# Fitting a nanobody to a nuclease-like domain

The surface this nanobody covers is mostly helices and loops, with hydrophobic side chains scattered among polar and charged ones. It belongs to a TNase-like domain of Staphylococcal nuclease domain-containing protein 1 from Schizosaccharomyces pombe.

Target: RKLSVIIENVISGSRFRCFCPKENCYFMFACAGIRTPRTARNDQEKGEPFAEESLSLAKSLLQHDAQVEILSVDNNGCFLGDIYVNHDTNFALKLLSQGLAWCQGYASQSNVQYSQYHDTEAAAKEQKVGMWHD

Starting nanobody: EVQLVESGGGVVQPGGSLRLSCAASGFTVDDYVMYWYRQAAGIERELIASIAAFNLTHYVDSVKGRFTISRDNSENTMYLQMNSLRAEDTGLYYCARPNVDRPPRGGRVDYWGQGTLVTVSS

Every structure and outcome here is computed rather than measured. Numbering is sequential along each chain, following no antibody scheme. Each mutant is built from and compared with the incumbent, the best design so far.

## The CDR2 and CDR3 contacts

In the starting binder, Leu56 grazes target Phe50, while Val109 and Asp110 have no steady partners. Binder Arg102 meets target Tyr84 and Asp88, near positively charged Lys2. Does L56R+R102M+V109L+D110G send binding up, down, or leave it flat?

Prediction: Up, and this mutant becomes the incumbent. Met102 keeps the backbone hydrogen bond to target Asp88 and nestles against Asn90, Leu93, Gln113, Gln116 and Tyr117. Binder Arg56 and Arg105 form salt bridges with target Glu53 and Asp88, respectively. Better packing and less repulsion may help, though no replacement is isolated.

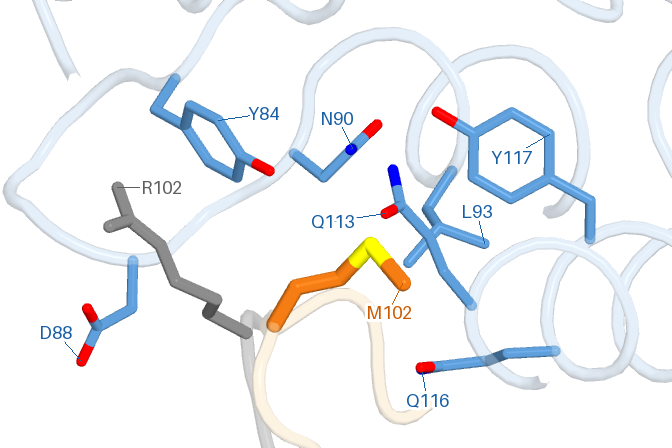
R102M (old side chain gray, new orange), with target residues in blue, including Asp88, Leu93 and Tyr117. The close-ups each come from a single predicted structure, whose polar contacts are dashed; the text goes by what most predictions agree on, which may be fewer bonds.

Binder Arg56 now touches target Phe50 and Glu53. Would you estimate that R56M strengthens, weakens or preserves binding?

Prediction: Preserves it, by this estimate, so the incumbent stays. Met56 lies against target Phe50 and Gly130. The salt bridge to target Glu53 appears dispensable, or is offset by new contacts.

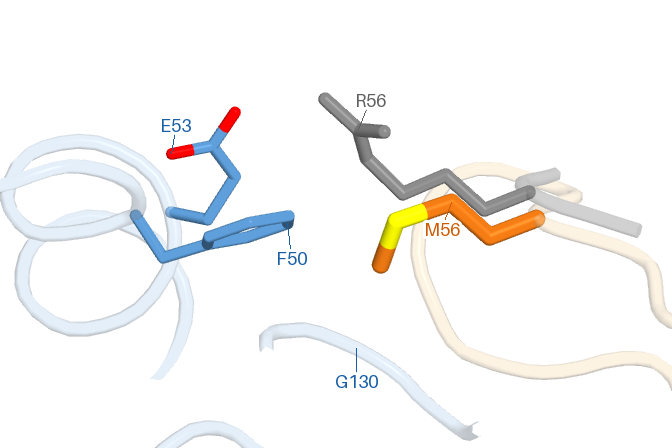
R56M beside target Phe50, Glu53 and Gly130.

Binder Ala53 hydrogen-bonds through its backbone to target Gln98, and binder His58 rests on target Lys128. Will A53L+R56M+H58Y+M102R, which also replaces the newly installed arginine and methionine, bind worse?

Prediction: No, about equally, and nothing is carried forward. Leu53 adds packing with target Leu57, and Tyr58 with target Gln127, while Arg102 returns toward target Lys2. Gains and losses may cancel.

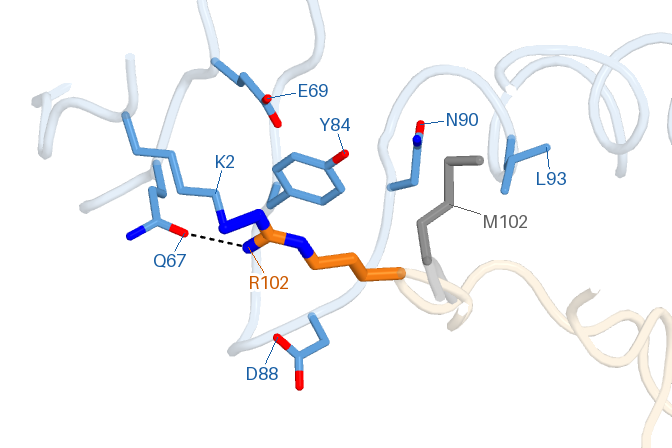
M102R with target Lys2, Glu69, Tyr84 and Asp88.

Binder Pro98 sits against target Ser97. Is A53L+H58Y+P98E+M102R, which also alters the binder beside target Gln98, Lys128 and Leu93, better than the incumbent?

Prediction: No, it is a far poorer binder, with no reliable placement on the target. The other replacements are tolerated in the previous mutant, so suspicion falls on P98E, which may bury an unpartnered charge.

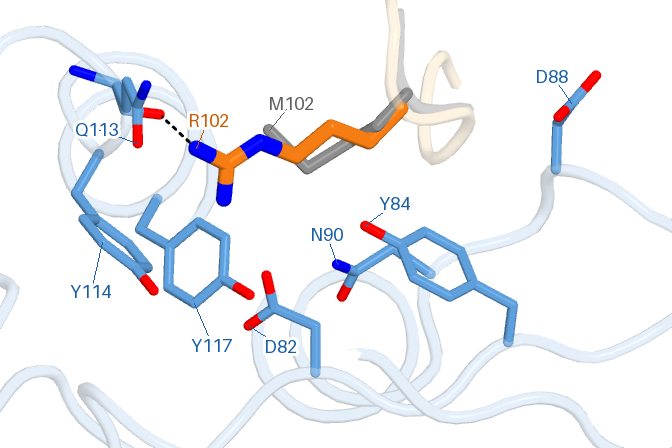
M102R with target Tyr84, Asp88, Asn90 and Tyr117.

Binder Val100 pairs backbones with target Asn90 and fits against Leu93 and Lys94. Is A53H+R56V+H58W+V100F, which also changes the partners of target Gln98, Glu53 and Lys128, worth pursuing?

Prediction: No, it binds far worse, and no convincing complex emerges. Bulky rings may crowd the interface, but the blame cannot be assigned to one replacement.

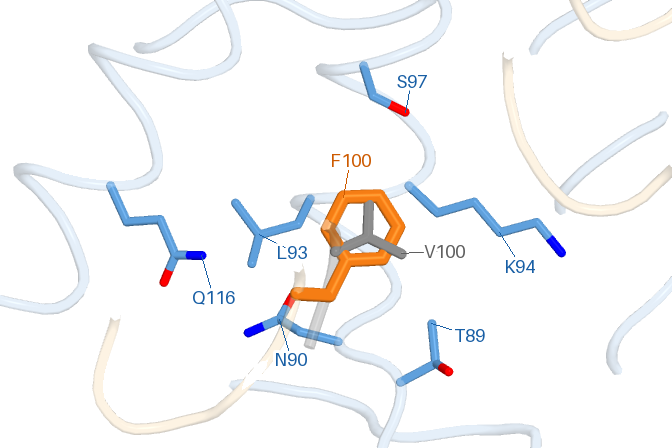
V100F among target Asn90, Leu93, Lys94 and Ser97.

## Along CDR3

Binder Gly106 makes no lasting contact with the target. Up, down or flat: how does G106P affect binding?

Prediction: Down. Pro106 finds no partner either, while binder Met102 loses target Asn90 and binder Arg105 loses target Asp88. Proline restricts the backbone and may disfavor a loop shape that glycine allows.

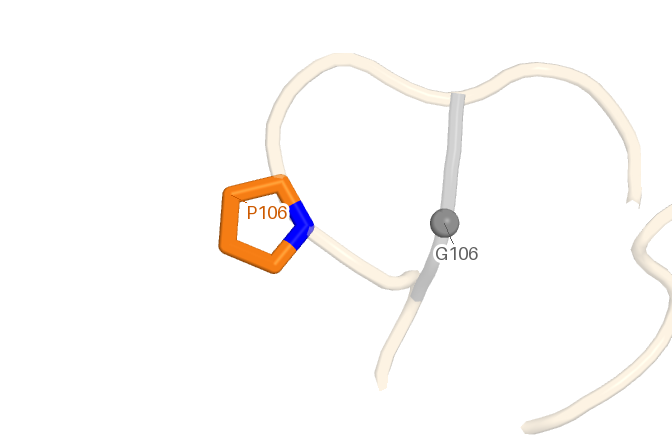
G106P, with the old binder laid onto the new pose and no target residue close enough to draw.

Binder Pro98, Met102 and Arg105 meet target Ser97, the Leu93 patch and Asp88, respectively. What is your estimate for P98Y+M102R+R105K: stronger, weaker or preserved binding?

Prediction: Weaker, by this estimate. Tyr98 gains a hydrogen bond to target Thr120, but Lys105 has no steady partner and Arg102 approaches target Lys2. Binder Val33 also leaves target Ser97 and Val129. Together these changes seem to outweigh the new bond.

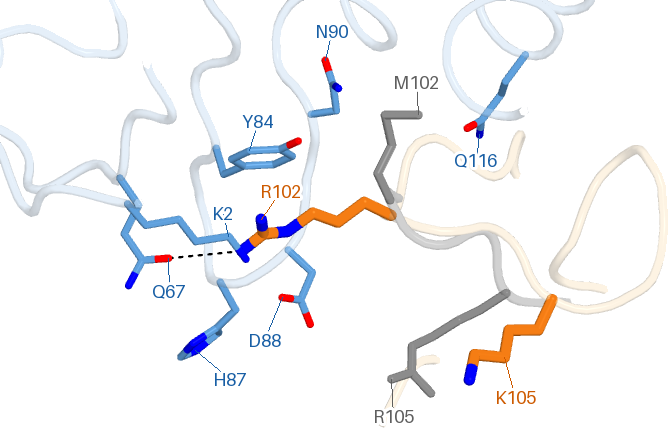
M102R+R105K with target Lys2, Tyr84 and Asp88.

## Around target Gln98 and Asp88

Binder Ala52 only brushes target Gln98 and Val129. Binder Ala53 offers that glutamine its backbone, and binder Thr57 has no steady contact. Will A52Q+A53I+T57I bind worse?

Prediction: No, better, and it becomes the incumbent. Gln52 lies on target Val129 and hydrogen-bonds to the Gly130 backbone. Ile53 covers target Leu57, Gln98 and Leu100, while binder Ile57 remains unengaged. The larger side chains plausibly fill space the alanines leave empty, though their contributions are not separated.

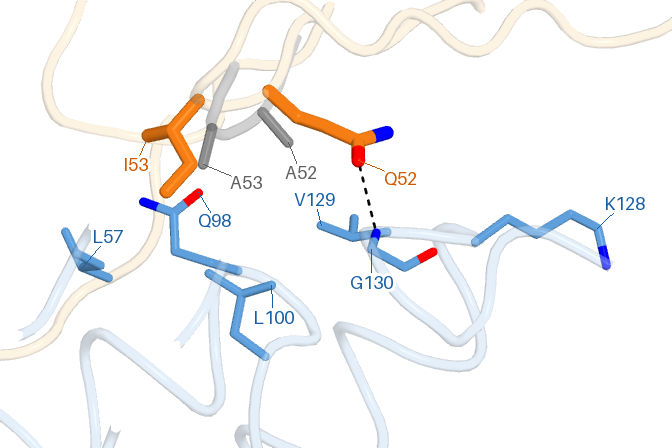
A52Q+A53I with target Leu57, Gln98, Leu100, Val129 and Gly130.

Binder Arg56 leans on target Phe50. In CDR3, Met102 covers the target's Leu93 patch, Pro103 lacks a steady partner, and Arg105 pairs with target Asp88. Is R56T+M102G+P103F+R105I better than the incumbent?

Prediction: No, it is much poorer, and its position on the target is uncertain. Removing methionine's packing while making the loop more flexible could be responsible, among other possibilities.

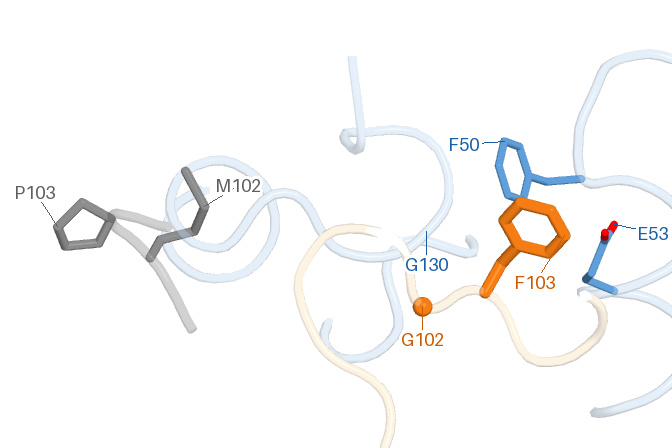
M102G+P103F, with the old binder laid onto the new pose, near target Phe50, Glu53 and Gly130.

I53A+H58Y+M102R+P103R changes the binder's partners for target Leu57, Lys128 and Leu93, along with the unengaged proline. Is it worth pursuing?

Prediction: Not for binding, which is about unchanged, so the incumbent stays. Ala53 gives up the target's leucines, but Arg102 and Arg103 form salt bridges with target Glu69 and Asp88, respectively. Charge pairing may compensate for lost packing.

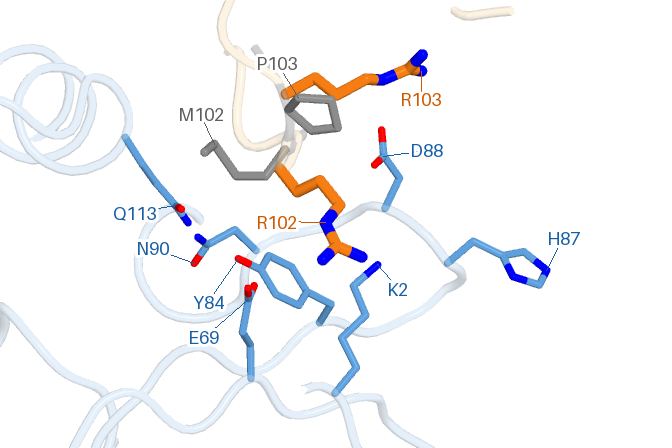
M102R+P103R with target Lys2, Glu69, Tyr84 and Asp88.

## Across the three binding loops

Binder Tyr35 hydrogen-bonds to target Gln127 and touches Val129, and binder Arg56 rests on target Phe50. Binder Asp101 and Leu109 only skim the surface. Up, down or flat for Y35I+R56M+D101H+L109H?

Prediction: Sharply down, with no dependable pose. R56M alone is neutral in an earlier design, which points toward the other replacements. Losing the tyrosine's ring and hydroxyl is one plausible cause, and disturbing CDR3 is another.

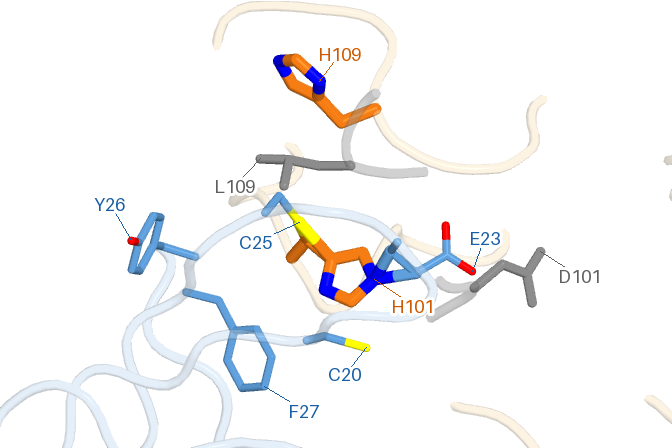
D101H+L109H, with the old binder laid onto the new pose, near target Glu23, Tyr26 and Phe27.

Binder Val100 still sits against target Leu93 and Lys94, its backbone bonded to Asn90. Would you expect V100Y to strengthen, weaken or preserve binding?

Prediction: It weakens binding greatly, leaving no credible docking. This single replacement suggests that an aromatic ring is too bulky where the backbones meet, consistent with the mutant containing V100F.

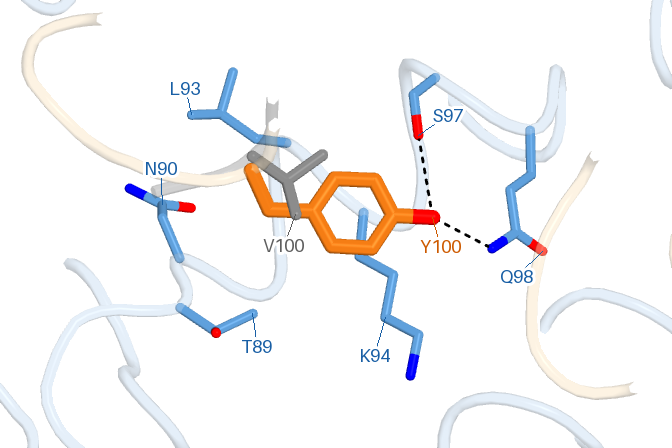
V100Y among target Asn90, Leu93, Lys94 and Ser97.

Binder Ile53 covers target Leu57, Gln98 and Leu100. Is I53N going to bind worse?

Prediction: Yes, worse. Asn53 hydrogen-bonds to target Gln98 but loses both leucines. A polar amide seems a poor substitute for hydrocarbon on this patch.

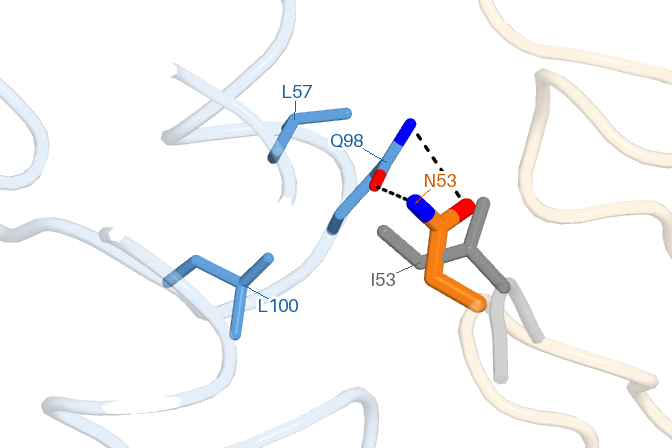
I53N beside target Leu57, Gln98 and Leu100.

Binder Asn55 has no persistent target contact. Is N55G a better binder than the incumbent?

Prediction: Yes, it is better, and it takes over as incumbent. Gly55 has no steady contact either. Binder Arg56 shifts from target Phe50 to His133, and binder Arg108 gains a salt bridge with target Asp119. Local contacts do not explain the gain, though glycine may ease the CDR2 turn.

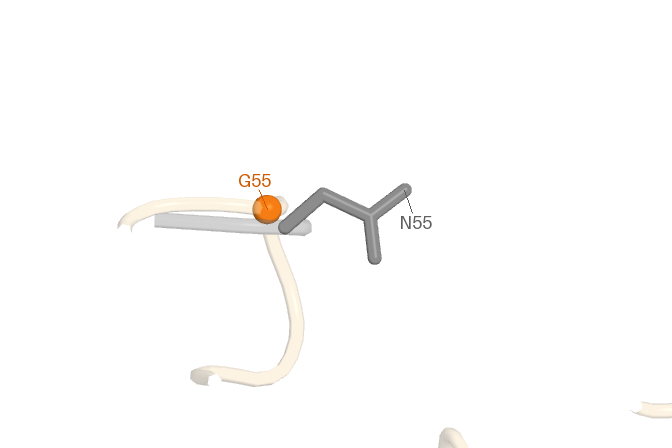
N55G, with no target residue close enough to draw.

Binder Tyr32 lies on target Lys94, and binder Ser50 grazes target Gln127. Binder Val100 and Met102 both meet target Asn90 and Leu93. Is Y32Q+S50L+V100Q+M102L worth pursuing?

Prediction: No, it binds slightly worse. Gln100 and Leu102 retain their predecessors' contacts, and Gln32 bonds to target Gln98. However, binder Tyr35 and Leu47 lose packing with target Val129 and Gln127, respectively, which might account for the small decline.

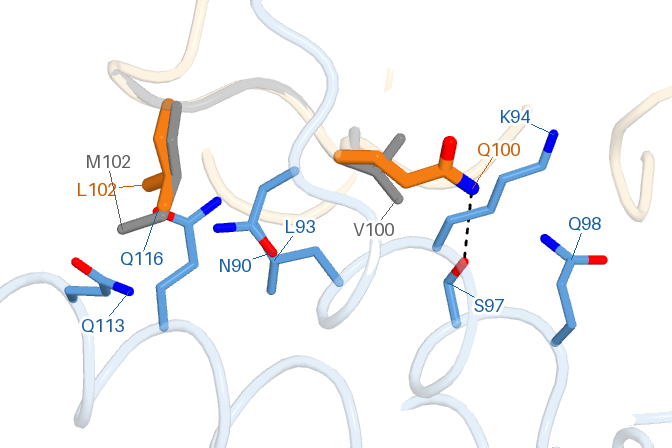
V100Q+M102L with target Asn90, Leu93, Ser97 and Gln113.

Binder Asp101 makes a backbone hydrogen bond to target Gln116. Does D101K move binding up, down, or leave it flat?

Prediction: Far down, with no trustworthy pose. A backbone contact alone does not explain this. Reversing the charge may unsettle a loop that already carries Arg105 and Arg108.

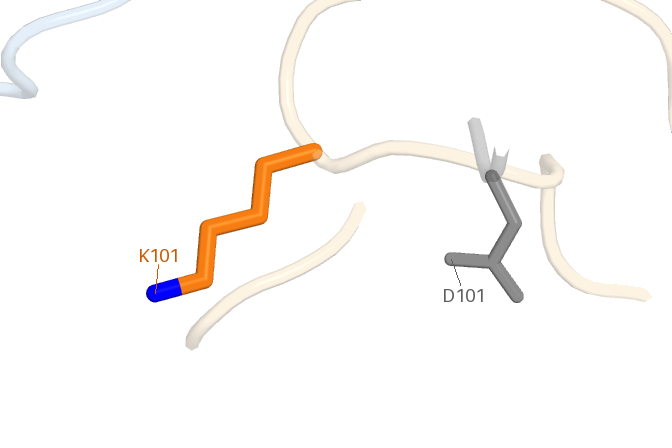
D101K, with the old binder laid onto the new pose and no target residue close enough to draw.

Binder Gln52 rests on target Val129 and bonds to the Gly130 backbone. By your estimate, does Q52Y strengthen, weaken or preserve binding?

Prediction: Weakens it severely, and no clear binding arrangement emerges. A rigid ring probably cannot fit this space while reproducing the amide's hydrogen bond.

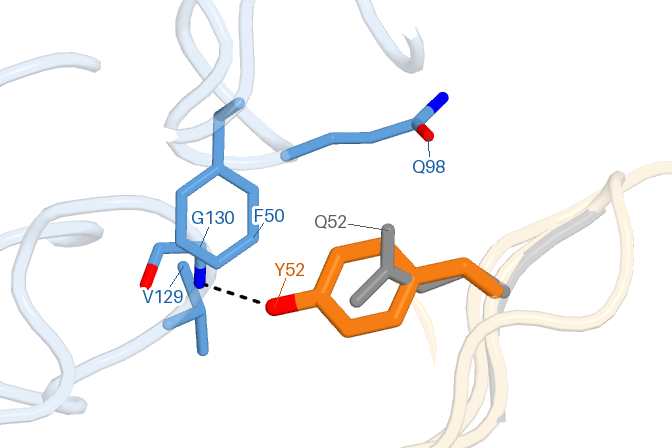
Q52Y, with the old binder laid onto the new pose, near target Phe50, Gln98, Val129 and Gly130.

Binder Arg56, Val100, Asp101 and Arg105 engage target His133, Leu93, Gln116 and Asp88, respectively. Is R56T+V100F+D101E+R105I worth pursuing?

Prediction: No, it binds far worse and cannot be placed reliably. An aromatic at binder position 100 is again suspect, although R56T+R105I also appears in another mutant predicted to be much poorer.

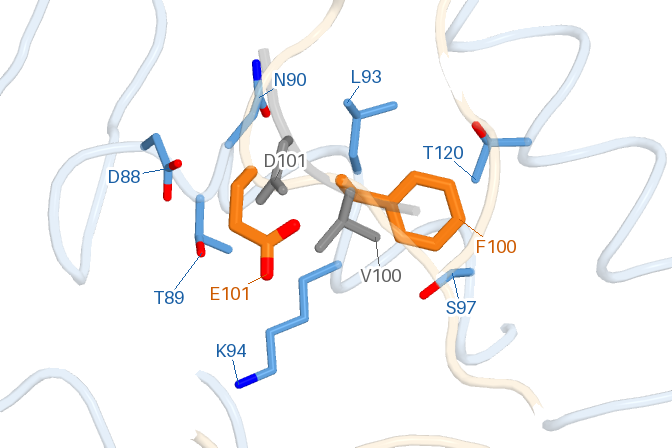
V100F+D101E with target Asp88, Asn90, Leu93 and Lys94.

## The whole interface

The best design carries A52Q+A53I+N55G+L56R+T57I+R102M+V109L+D110G. It is predicted to bind far better than the starting nanobody, with a confidently modelled interface.

Final nanobody: EVQLVESGGGVVQPGGSLRLSCAASGFTVDDYVMYWYRQAAGIERELIASIQIFGRIHYVDSVKGRFTISRDNSENTMYLQMNSLRAEDTGLYYCARPNVDMPPRGGRLGYWGQGTLVTVSS

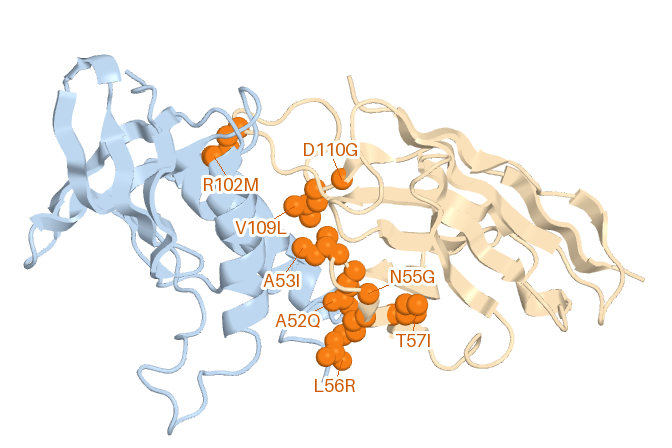
The final complex, with the target pale blue, the binder pale orange and side chains that differ from the start as orange spheres.

The predictions favor a CDR3 whose positions 100 and 102 pair backbones with target Asn90 and Asp88. Compact valine suits binder position 100. Methionine at 102 packs against target Leu93, though arginine there does about as well in some combinations. The favored loop retains Pro98, Asp101 and Gly106, with arginines facing target Asp88 and Asp119.

In CDR2, the predictions favor glutamine at 52 reaching the target backbone, an aliphatic side chain at 53 against target Leu57, and glycine at 55. Position 56 appears not to need a charge. Binder Tyr35 and Tyr37 supply hydrogen bonds to target Gln127, though neither is tested alone.

On the binder, the predictions argue against aromatic rings at 52 or 100, asparagine at 53, lysine at 101, proline at 106 and, less certainly, glutamate at 98.